# Side-chain requirements of a minibinder against an Idiomarinaceae response regulator

The starting design was a helical minibinder of 84 residues, modelled with its first and third helices lying against a response regulator transcription factor from Idiomarinaceae. All structures and effects on binding described here were computed, and none was measured in a laboratory.

Target sequence: MSKFKILIVEDDVVLRELLEFLLQREGYETHCCNNGSEAQDWLRGSTPDLVLLDLQLPIISGAQLIQWLRNREPSRAIPILVLTSLQDDDDIANALDSGANDYMVKPFQPKELQARLRKLLNIQSQKRSFS

Starting design: SNNSGLTPEERRELERQMQELIRLLLKAHKHPEKMSPEEFAALAAKAERLIEAAKDDEELRSYVNIVADLLMSVAAAFEEAQRQ

A model of the two together, with the target as the first chain:
């Protein structure tokens, strides 16, 4: 059985564990990274179906990670959902301009998270279904 | 609406407490067999107090929903572990 695999990039331990719990309960396979460097290392050997990333990552910003993902063949088309706070309006615009597909404001409603994930994964499935 | 009557400082403190409670609930769910009935009752009582304090604050609504959802999941895991 093939599950959708989601890469979670989040440095806050509690939020990372909450995301892992919510996604695994919905039947997703998950991999968690604490920062963008770990994410890059993992992505060199693995291809997820979606990247869920916090814009406020240490060292390598979320925007820099988005640009890196978009400039690599194996990851160029992977849907990206960003997590952000309401105070980051300019960062939201920059993330979308850098290639993020959608965003969600923290703290989030679990049902909203699941709906956005289904939408983004369906968009990828619809693209593969277009003949 | 912000009919809760919370000051910004009170809201920030309640937010911190909700975040710590989420951490405790996730830990309890991972190892329900390590929790005594007294420990579970204390955790549930804390969750109920924080939910009540935050229930009318629109900005804390996501935390209320997360905590309530997690508490239900922990309660189910705890009941299953007690049957072991």
């Amino acid at each position: 059985m093939s599950k959708f695999k989601i890469l979670i990039v989040e440095d806050d331990v509690v939020l990372r564990e909450l995301l892992e719990f919510l996604l695994q309960r919905e039947g997703y396979e998950t991999h968690c990274c604490n920062n963008g460097s770990e994410a890059q290392d993992w992505l060199r050997g693995s291809t997820p179906d979606l990247v869920l990333l916090d814009l406020q990552l240490p060292i390598i910003s979320g925007a820099q990670l988005i640009q890196w993902l978009r400039n690599r063949e194996p990851s160029r088309a992977i849907p990206i959902l960003v997590l952000t706070s309401l105070q980051d309006d300019d960062d939201i615009a920059n993330a979308l301009d850098s290639g993020a597909n959608d965003y969600m404001v923290k703290p989030f409603q679990p049902k909203e998270l699941q709906a956005r994930l289904r939408k983004l994964l369906n968009i990828q499935s619809q693209k593969r279904s277009f003949s | 609406s912000n009919n809760s009557g919370l000051t910004p400082e009170e809201r920030r403190e309640l937010e911190r407490q909700m975040q710590e409670l989420i951490r405790l609930l996730l830990k309890a769910h991972k190892h329900p067999e390590k929790m005594s009935p007294e420990e579970f009752a204390a955790l549930a009582a804390k969750a109920e107090r924080l939910i009540e304090a935050a229930k009318d604050d629109e900005e804390l609504r996501s935390y209320v929903n997360i905590v309530a959802d997690l508490l239900m999941s922990v309660a189910a895991a705890f009941e299953e572990a007690q049957r072991q």

On binder helix 1, Arg23, Leu26 and His29 covered a helical target surface formed by Val14, Glu17, Leu18 and Phe21. On helix 3, Ser62 and Tyr63 met the target loop around Pro107, while Ile66 lay against target Leu18 and Pro110. Further along, Leu70 touched target Leu18 and Phe21, and Asp69 and Ser73 made polar contacts with target Arg25. Each variant was made from, and compared with, the best design so far, termed the template.

## The helical surface around target Phe21 and Arg25

Asp69→Trp + Ser73→Val replaced a salt bridge and a hydrogen bond from helix 3 to target Arg25. The pair sharply lowered predicted affinity. Both new side chains rested on target Phe21 and Arg25, and Trp69 also reached target Leu22, but binder Leu70 lost target Leu18. The added packing apparently could not offset the bulk or the loss of both polar partners of the arginine.

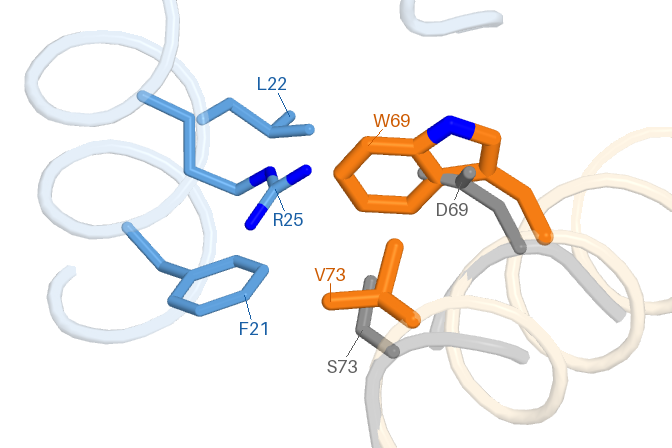
Asp69→Trp + Ser73→Val beside target Phe21, Leu22 and Arg25, with old side chains gray, new ones orange and target residues blue. Here and below, any dashes link polar atoms that lie close in one sampled model; the text goes by what most predictions agree on, which may be fewer bonds.

Tyr63→Ile + Asp69→Trp combined the same exchange of the salt-bridging aspartate with removal of the ring lying on target Pro107. With these mutations in place, the binder was expected to bind far less well. Trp69 touched target Phe21, Leu22, Arg25 and Pro110, Ile63 made no lasting contact, and binder Ser62 lost its hydrogen bond to the target loop. Tryptophan was the common suspect in these two variants, although neither isolated it.

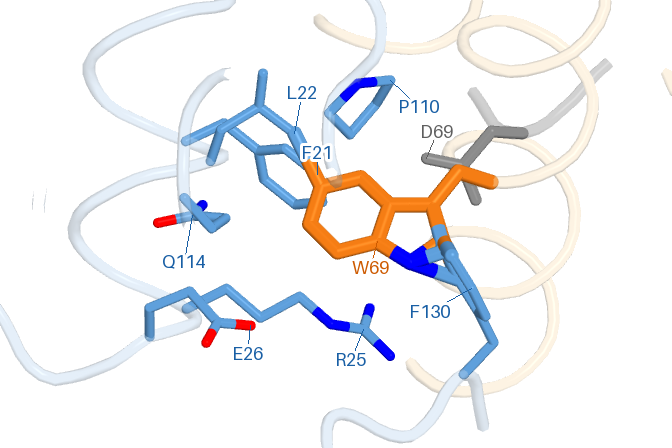
Asp69→Trp with target Phe21, Leu22, Arg25, Glu26, Pro110, Gln114 and Phe130.

Leu26→Trp enlarged the helix 1 residue seated among target Glu17, Leu18 and Phe21. Relative to the template, computed binding deteriorated severely. The complex could not be modelled reliably, so no new contacts could be assigned. An indole was probably too large for the space that leucine occupied.

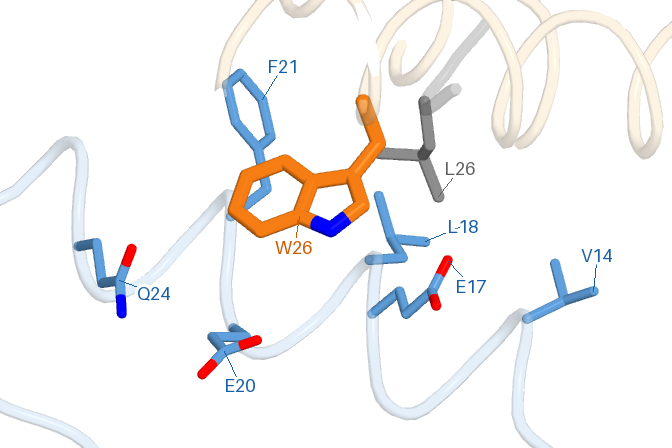
Leu26→Trp with target Val14, Glu17, Leu18, Glu20, Phe21 and Gln24.

Ser73→Gln lengthened the helix 3 side chain that was hydrogen-bonded to target Arg25. Its effect was to lower predicted affinity. Gln73 lay against target Phe21 and did not preserve the bond, suggesting that polarity alone was insufficient and that a short side chain fitted better.

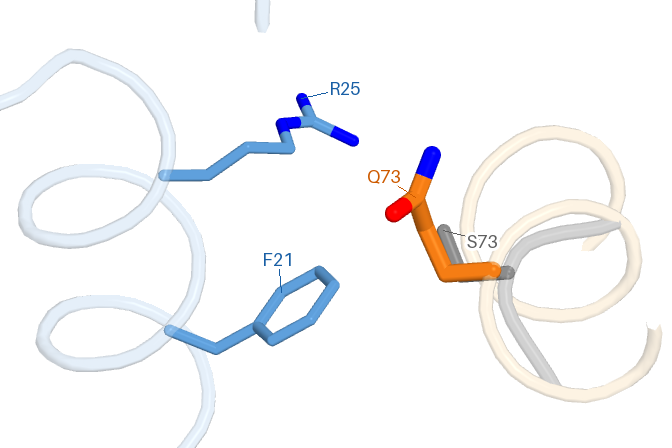
Ser73→Gln beside target Phe21 and Arg25.

## The target loop and the binder periphery

Ser62→Val altered a residue early in helix 3 that touched target Pro107 and Phe108 and hydrogen-bonded to the backbone of the former. With valine in place, the binder was predicted to bind about as well as before. Val62 lost the bond but contacted target Pro107, Phe108 and Gln109, so broader packing may have compensated. The mutation was not retained.

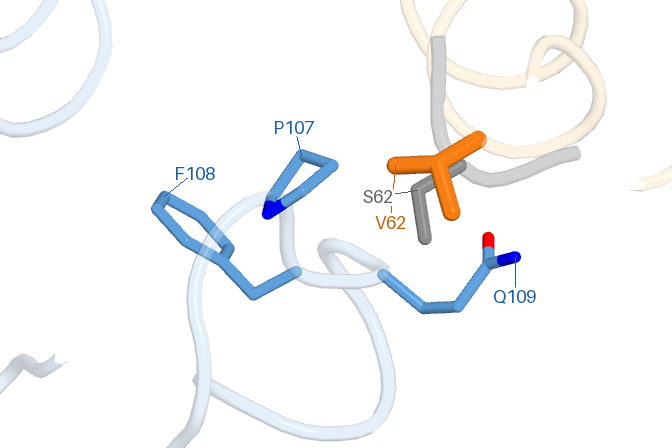
Ser62→Val against target Pro107, Phe108 and Gln109.

His31→Asn changed a binder loop residue that had no persistent contact with the target. Modelled binding remained essentially unchanged. Asn31 was equally detached, which presumably explained the indifference, and the template kept histidine.

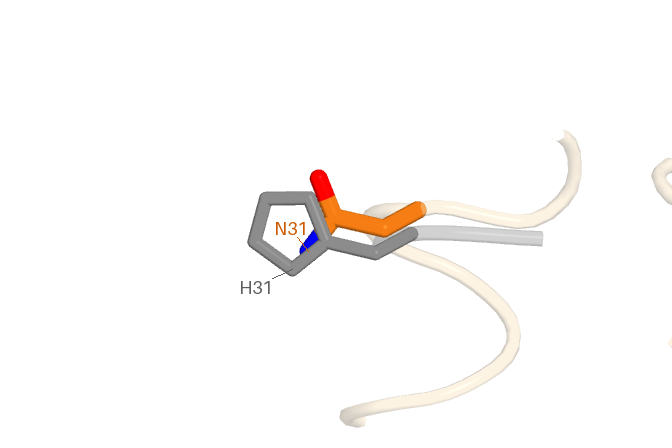
His31→Asn, with no target residue near enough to be drawn.

## Helix 3 between target Arg25 and Gln109

Asp69→Ser + Leu70→Val shortened both the salt-bridge partner of target Arg25 and the leucine touching target Leu18 and Phe21. Together they left predicted affinity about the same and were not adopted. Ser69 hydrogen-bonded to target Arg25 through both side chain and backbone, while Val70 kept only target Phe21. The salt bridge therefore seemed replaceable, at least in this combination.

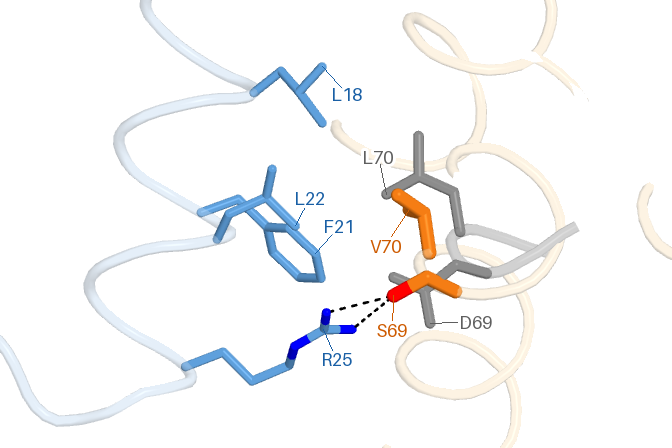
Asp69→Ser + Leu70→Val with target Leu18, Phe21, Leu22 and Arg25.

Lys55→Glu + Asp69→Leu reversed a helix 2 charge that had no stable target partner and made the residue paired with target Arg25 aliphatic. With both in place, the binder was expected to bind better, and it became the template. Leu69 packed against target Arg25 and Pro110, although binder Leu70 lost target Leu18. Because Glu55 remained out of contact, leucine meeting the proline ring and the nonpolar stem of the arginine was the likelier cause, but a longer-range charge effect could not be excluded.

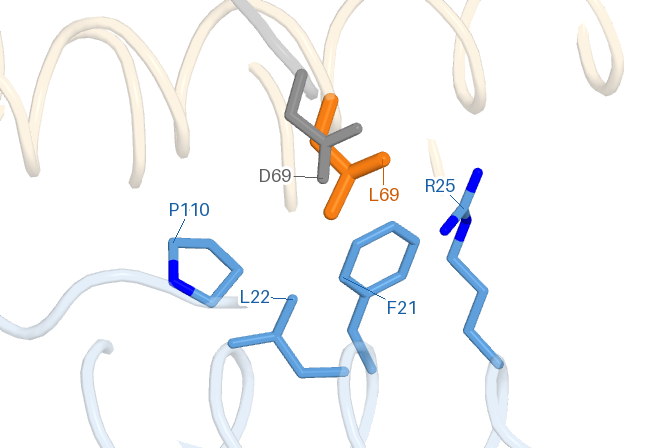
Asp69→Leu among target Phe21, Leu22, Arg25 and Pro110.

Arg61→Ser shortened a helix 3 residue that only grazed target Gln109. Relative to the template, predicted binding improved, and the mutation was carried forward. Ser61 formed a hydrogen bond with that glutamine. A compact polar group probably engaged the amide more readily than a long, flexible arginine could.

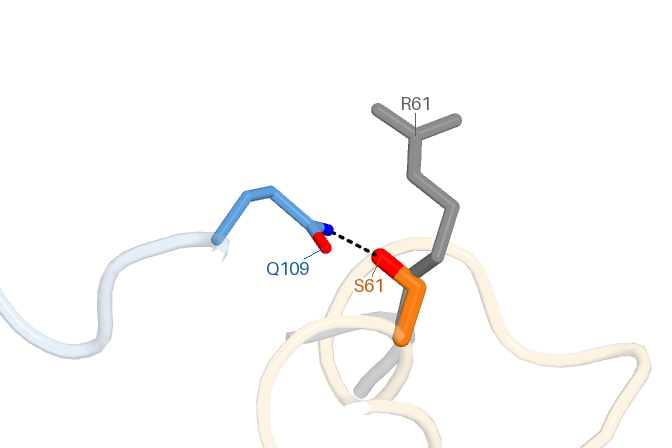
Arg61→Ser beside target Gln109.

## The nonpolar contacts at target Val14, Phe21 and Pro107

Arg23→Tyr + Tyr63→Leu changed the helix 1 residue on target Val14 and the helix 3 residue on target Pro107. The combination greatly reduced computed affinity. Tyr23 still touched the valine, whereas Leu63 had no consistent target contact. As with isoleucine earlier, the loss of aromatic packing against proline may have contributed, although position 23 could have shared the responsibility.

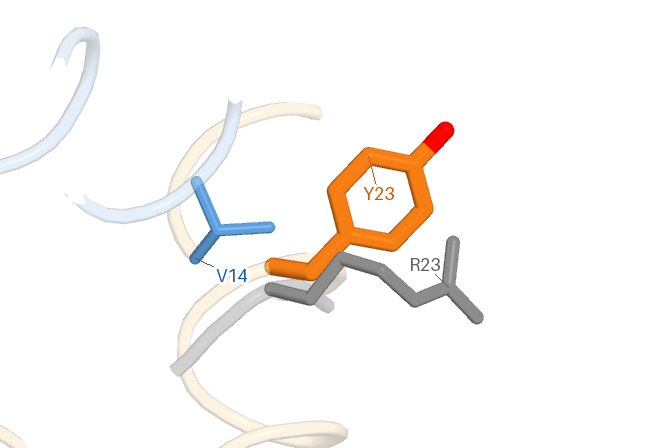
Arg23→Tyr beside target Val14.

Leu26→Phe + Leu70→Phe placed rings at two positions that touched target Phe21, the first of which also contacted target Glu17 and Leu18. With this pair, the binder was predicted to bind much more weakly. No dependable binding arrangement emerged. Crowding was a plausible reason, consistent with tryptophan at position 26, but the two phenylalanines were not assessed separately.

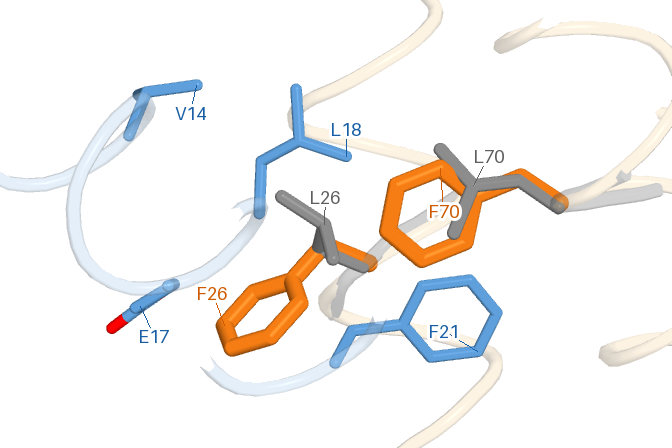
Leu26→Phe + Leu70→Phe, laid onto the template's pose, with target Val14, Glu17, Leu18 and Phe21.

## The two ends of the helix 3 contact surface

Ser62→Pro + Met72→Glu replaced a serine that by then hydrogen-bonded to target Gln109 and the backbone of target Pro107 and Phe108, along with a methionine lacking any regular contact. Predicted binding improved over the template, and both mutations were kept. Pro62 nestled against all three loop residues, Glu72 formed a salt bridge with target Arg25, and binder Asn65 gained contact with target Pro110. Proline can be accommodated near the start of a helix and may have offered a rigid packing surface, while glutamate gave the arginine an acidic partner again. Either or both could have produced the gain.

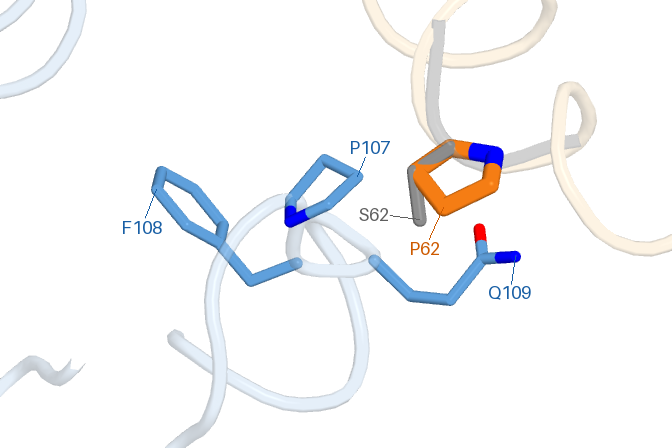
Ser62→Pro against target Pro107, Phe108 and Gln109.

His29→Tyr + Ser73→Met enlarged two residues, on helices 1 and 3, that both now rested on target Phe21. The change lowered modelled affinity. Both kept that contact and Met73 added target Arg25, but binder Leu69 shifted onto target Phe21 and Arg25, and both it and binder Asn65 lost target Pro110. Extra bulk may have drawn helix 3 away from the proline.

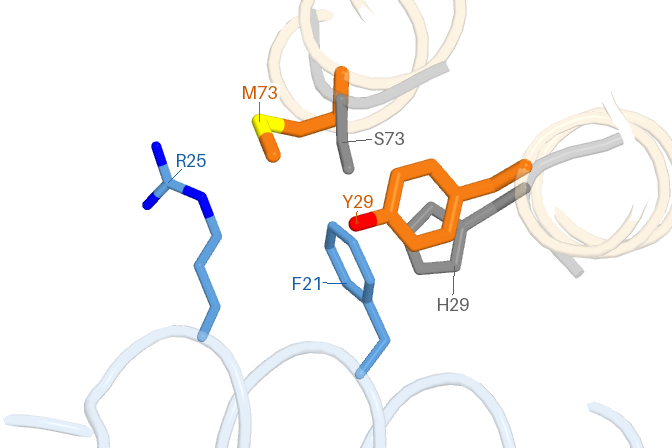
His29→Tyr + Ser73→Met beside target Phe21 and Arg25.

Ser61→His + Leu69→Phe exchanged the hydrogen-bond partner of target Gln109 and the leucine on target Pro110. With these rings in place, the binder was expected to bind far worse. His61 only brushed the glutamine, and Phe69 contacted target Leu22 instead of the proline. Both lost interactions plausibly mattered, in unknown proportions.

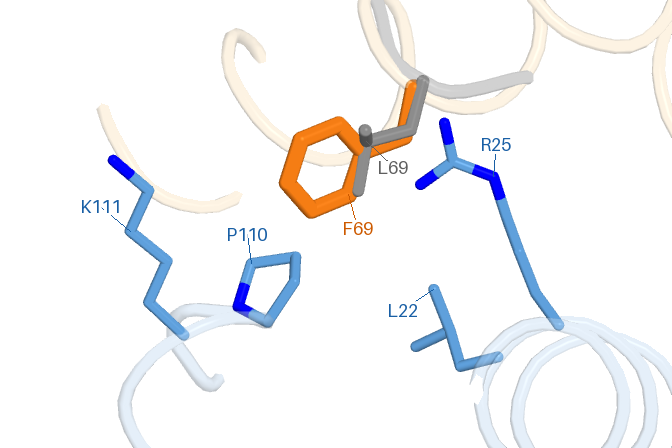
Leu69→Phe with target Leu22, Arg25, Pro110 and Lys111.

Ser73→Trp introduced an indole where serine had touched target Phe21. Relative to the template, computed binding deteriorated. Trp73 covered target Phe21 and Arg25 and binder Leu70 regained target Leu18, yet binder Asn65 lost target Pro110. Taken with the glutamine variant, this suggested that position 73 favored a small residue even when a larger one added contacts.

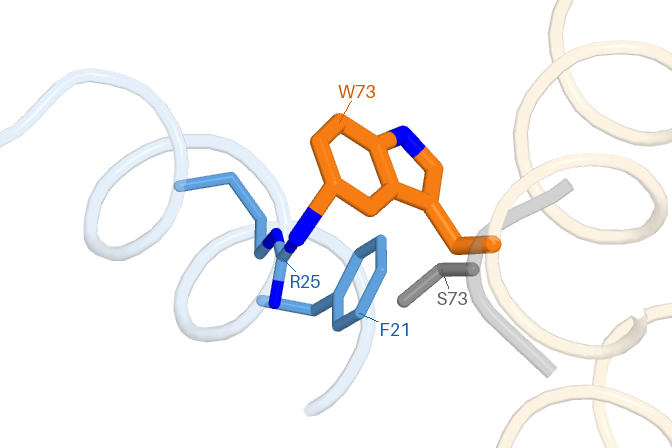
Ser73→Trp beside target Phe21 and Arg25.

## The central patch around target Leu18 and Pro110

Leu26→His + Ile66→Met altered the leucine among target Glu17, Leu18 and Phe21 and the isoleucine spanning target Leu18 and Pro110. These mutations cut predicted affinity steeply. His26 kept the same neighbours, while Met66 traded target Leu18 for Leu22. Binder Ile22 gained target Leu18, and binder Leu69 moved from target Pro110 to Arg25. A polar imidazole probably suited this largely nonpolar site poorly, although repacking around the methionine was also a possible cause.

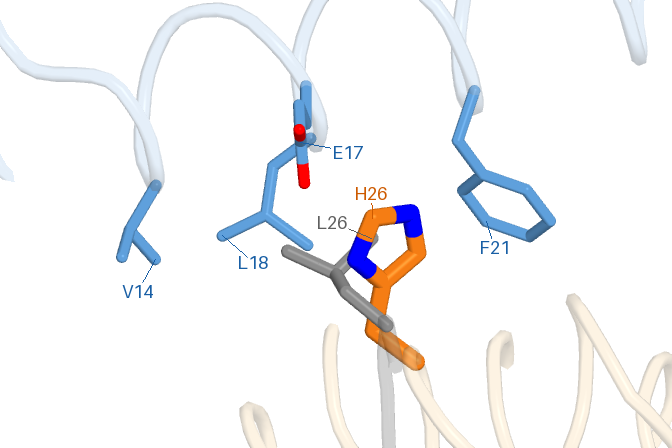
Leu26→His among target Val14, Glu17, Leu18 and Phe21.

Leu69→Phe + Glu72→Trp made aromatic both the residue on target Pro110 and the salt-bridge partner of target Arg25. So modified, the binder was predicted to bind much less well. Phe69 settled on target Phe21, Leu22 and Arg25, Trp72 scarcely reached the arginine, and binder Asn65 lost target Pro110. The missing salt bridge may have contributed, and an aromatic residue at position 69 again accompanied a large loss.

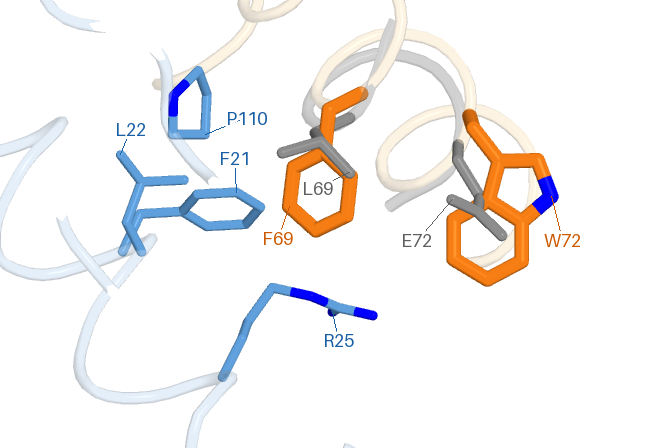
Leu69→Phe + Glu72→Trp with target Phe21, Leu22, Arg25 and Pro110.

## The polar contacts at target Gln109

Ser61→Asn substituted an amide for the hydroxyl bonded to target Gln109. Modelled binding persisted at about the level of the template, which kept serine. Asn61 also hydrogen-bonded to the glutamine, implying that either small polar residue could serve.

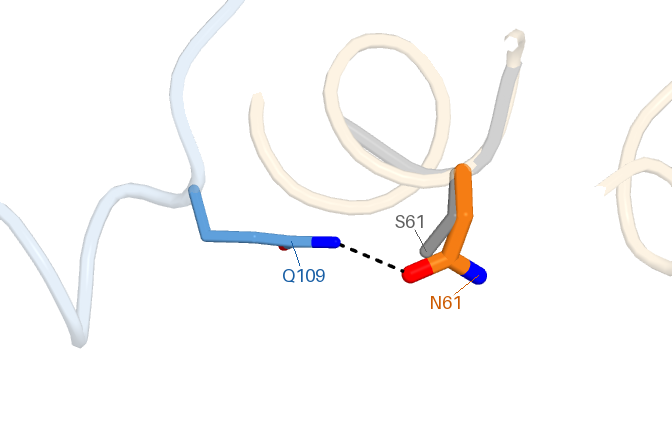
Ser61→Asn beside target Gln109.

Pro62→Gln + Asn65→Ile replaced the proline on target Pro107, Phe108 and Gln109 and an asparagine that hydrogen-bonded to target Gln109 and touched target Pro110. The result was a large fall in predicted affinity. Both new residues preserved the packing contacts, but Ile65 could not form the hydrogen bond. That loss, the greater flexibility at position 62, or both may have been responsible.

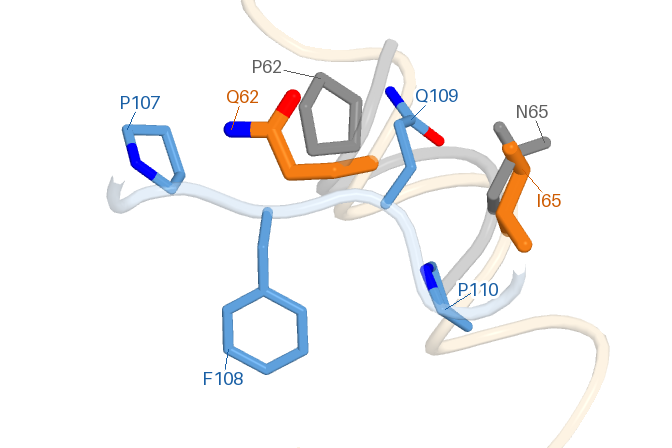
Pro62→Gln + Asn65→Ile with target Pro107, Phe108, Gln109 and Pro110.

## The interface as a whole

The best design carried Lys55→Glu + Arg61→Ser + Ser62→Pro + Asp69→Leu + Met72→Glu. It was predicted to bind far better than the starting design, with a confidently modelled interface that also included a salt bridge from binder Lys30 to target Glu17.

Final design: SNNSGLTPEERRELERQMQELIRLLLKAHKHPEKMSPEEFAALAAKAERLIEAAEDDEELSPYVNIVALLLESVAAAFEEAQRQ

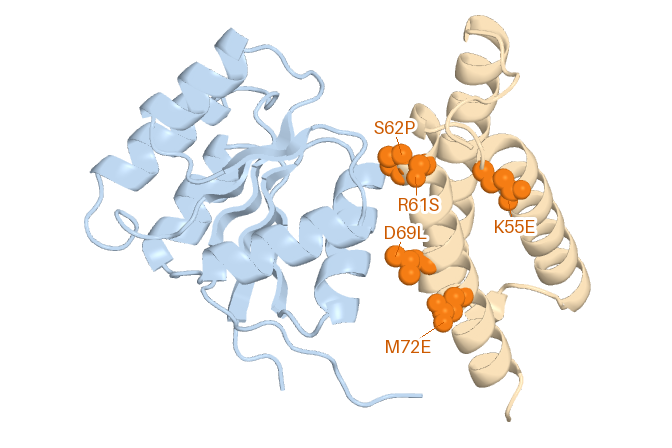
The final complex, with the target pale blue, the binder pale orange and side chains that differ from the start as orange spheres.

Against the helical surface of this target, the predictions favored aliphatic binder residues of moderate size: Leu26 on target Leu18 and Phe21, Ile66 on target Leu18 and Pro110, Leu69 on that proline, and Leu70 on target Phe21. At the target loop they favored serine or asparagine at binder position 61 to bond with target Gln109, supported by Asn65, with compact Pro62 and aromatic Tyr63 covering target Pro107. Near target Arg25, the preferred arrangement was an acid at binder position 72 beside a small residue at 73.

The predictions disfavored rings at binder positions 26 and 69, larger side chains at 73, aliphatic replacements at 63, and removal of the polar contacts at 61, 65 and 72. These preferences were best supported at positions 26, 61 and 73, where single mutations changed the predicted outcome, and otherwise rested largely on pairs. Overall, the modelled target favored closely fitting nonpolar side chains flanked by well-placed polar partners over added bulk.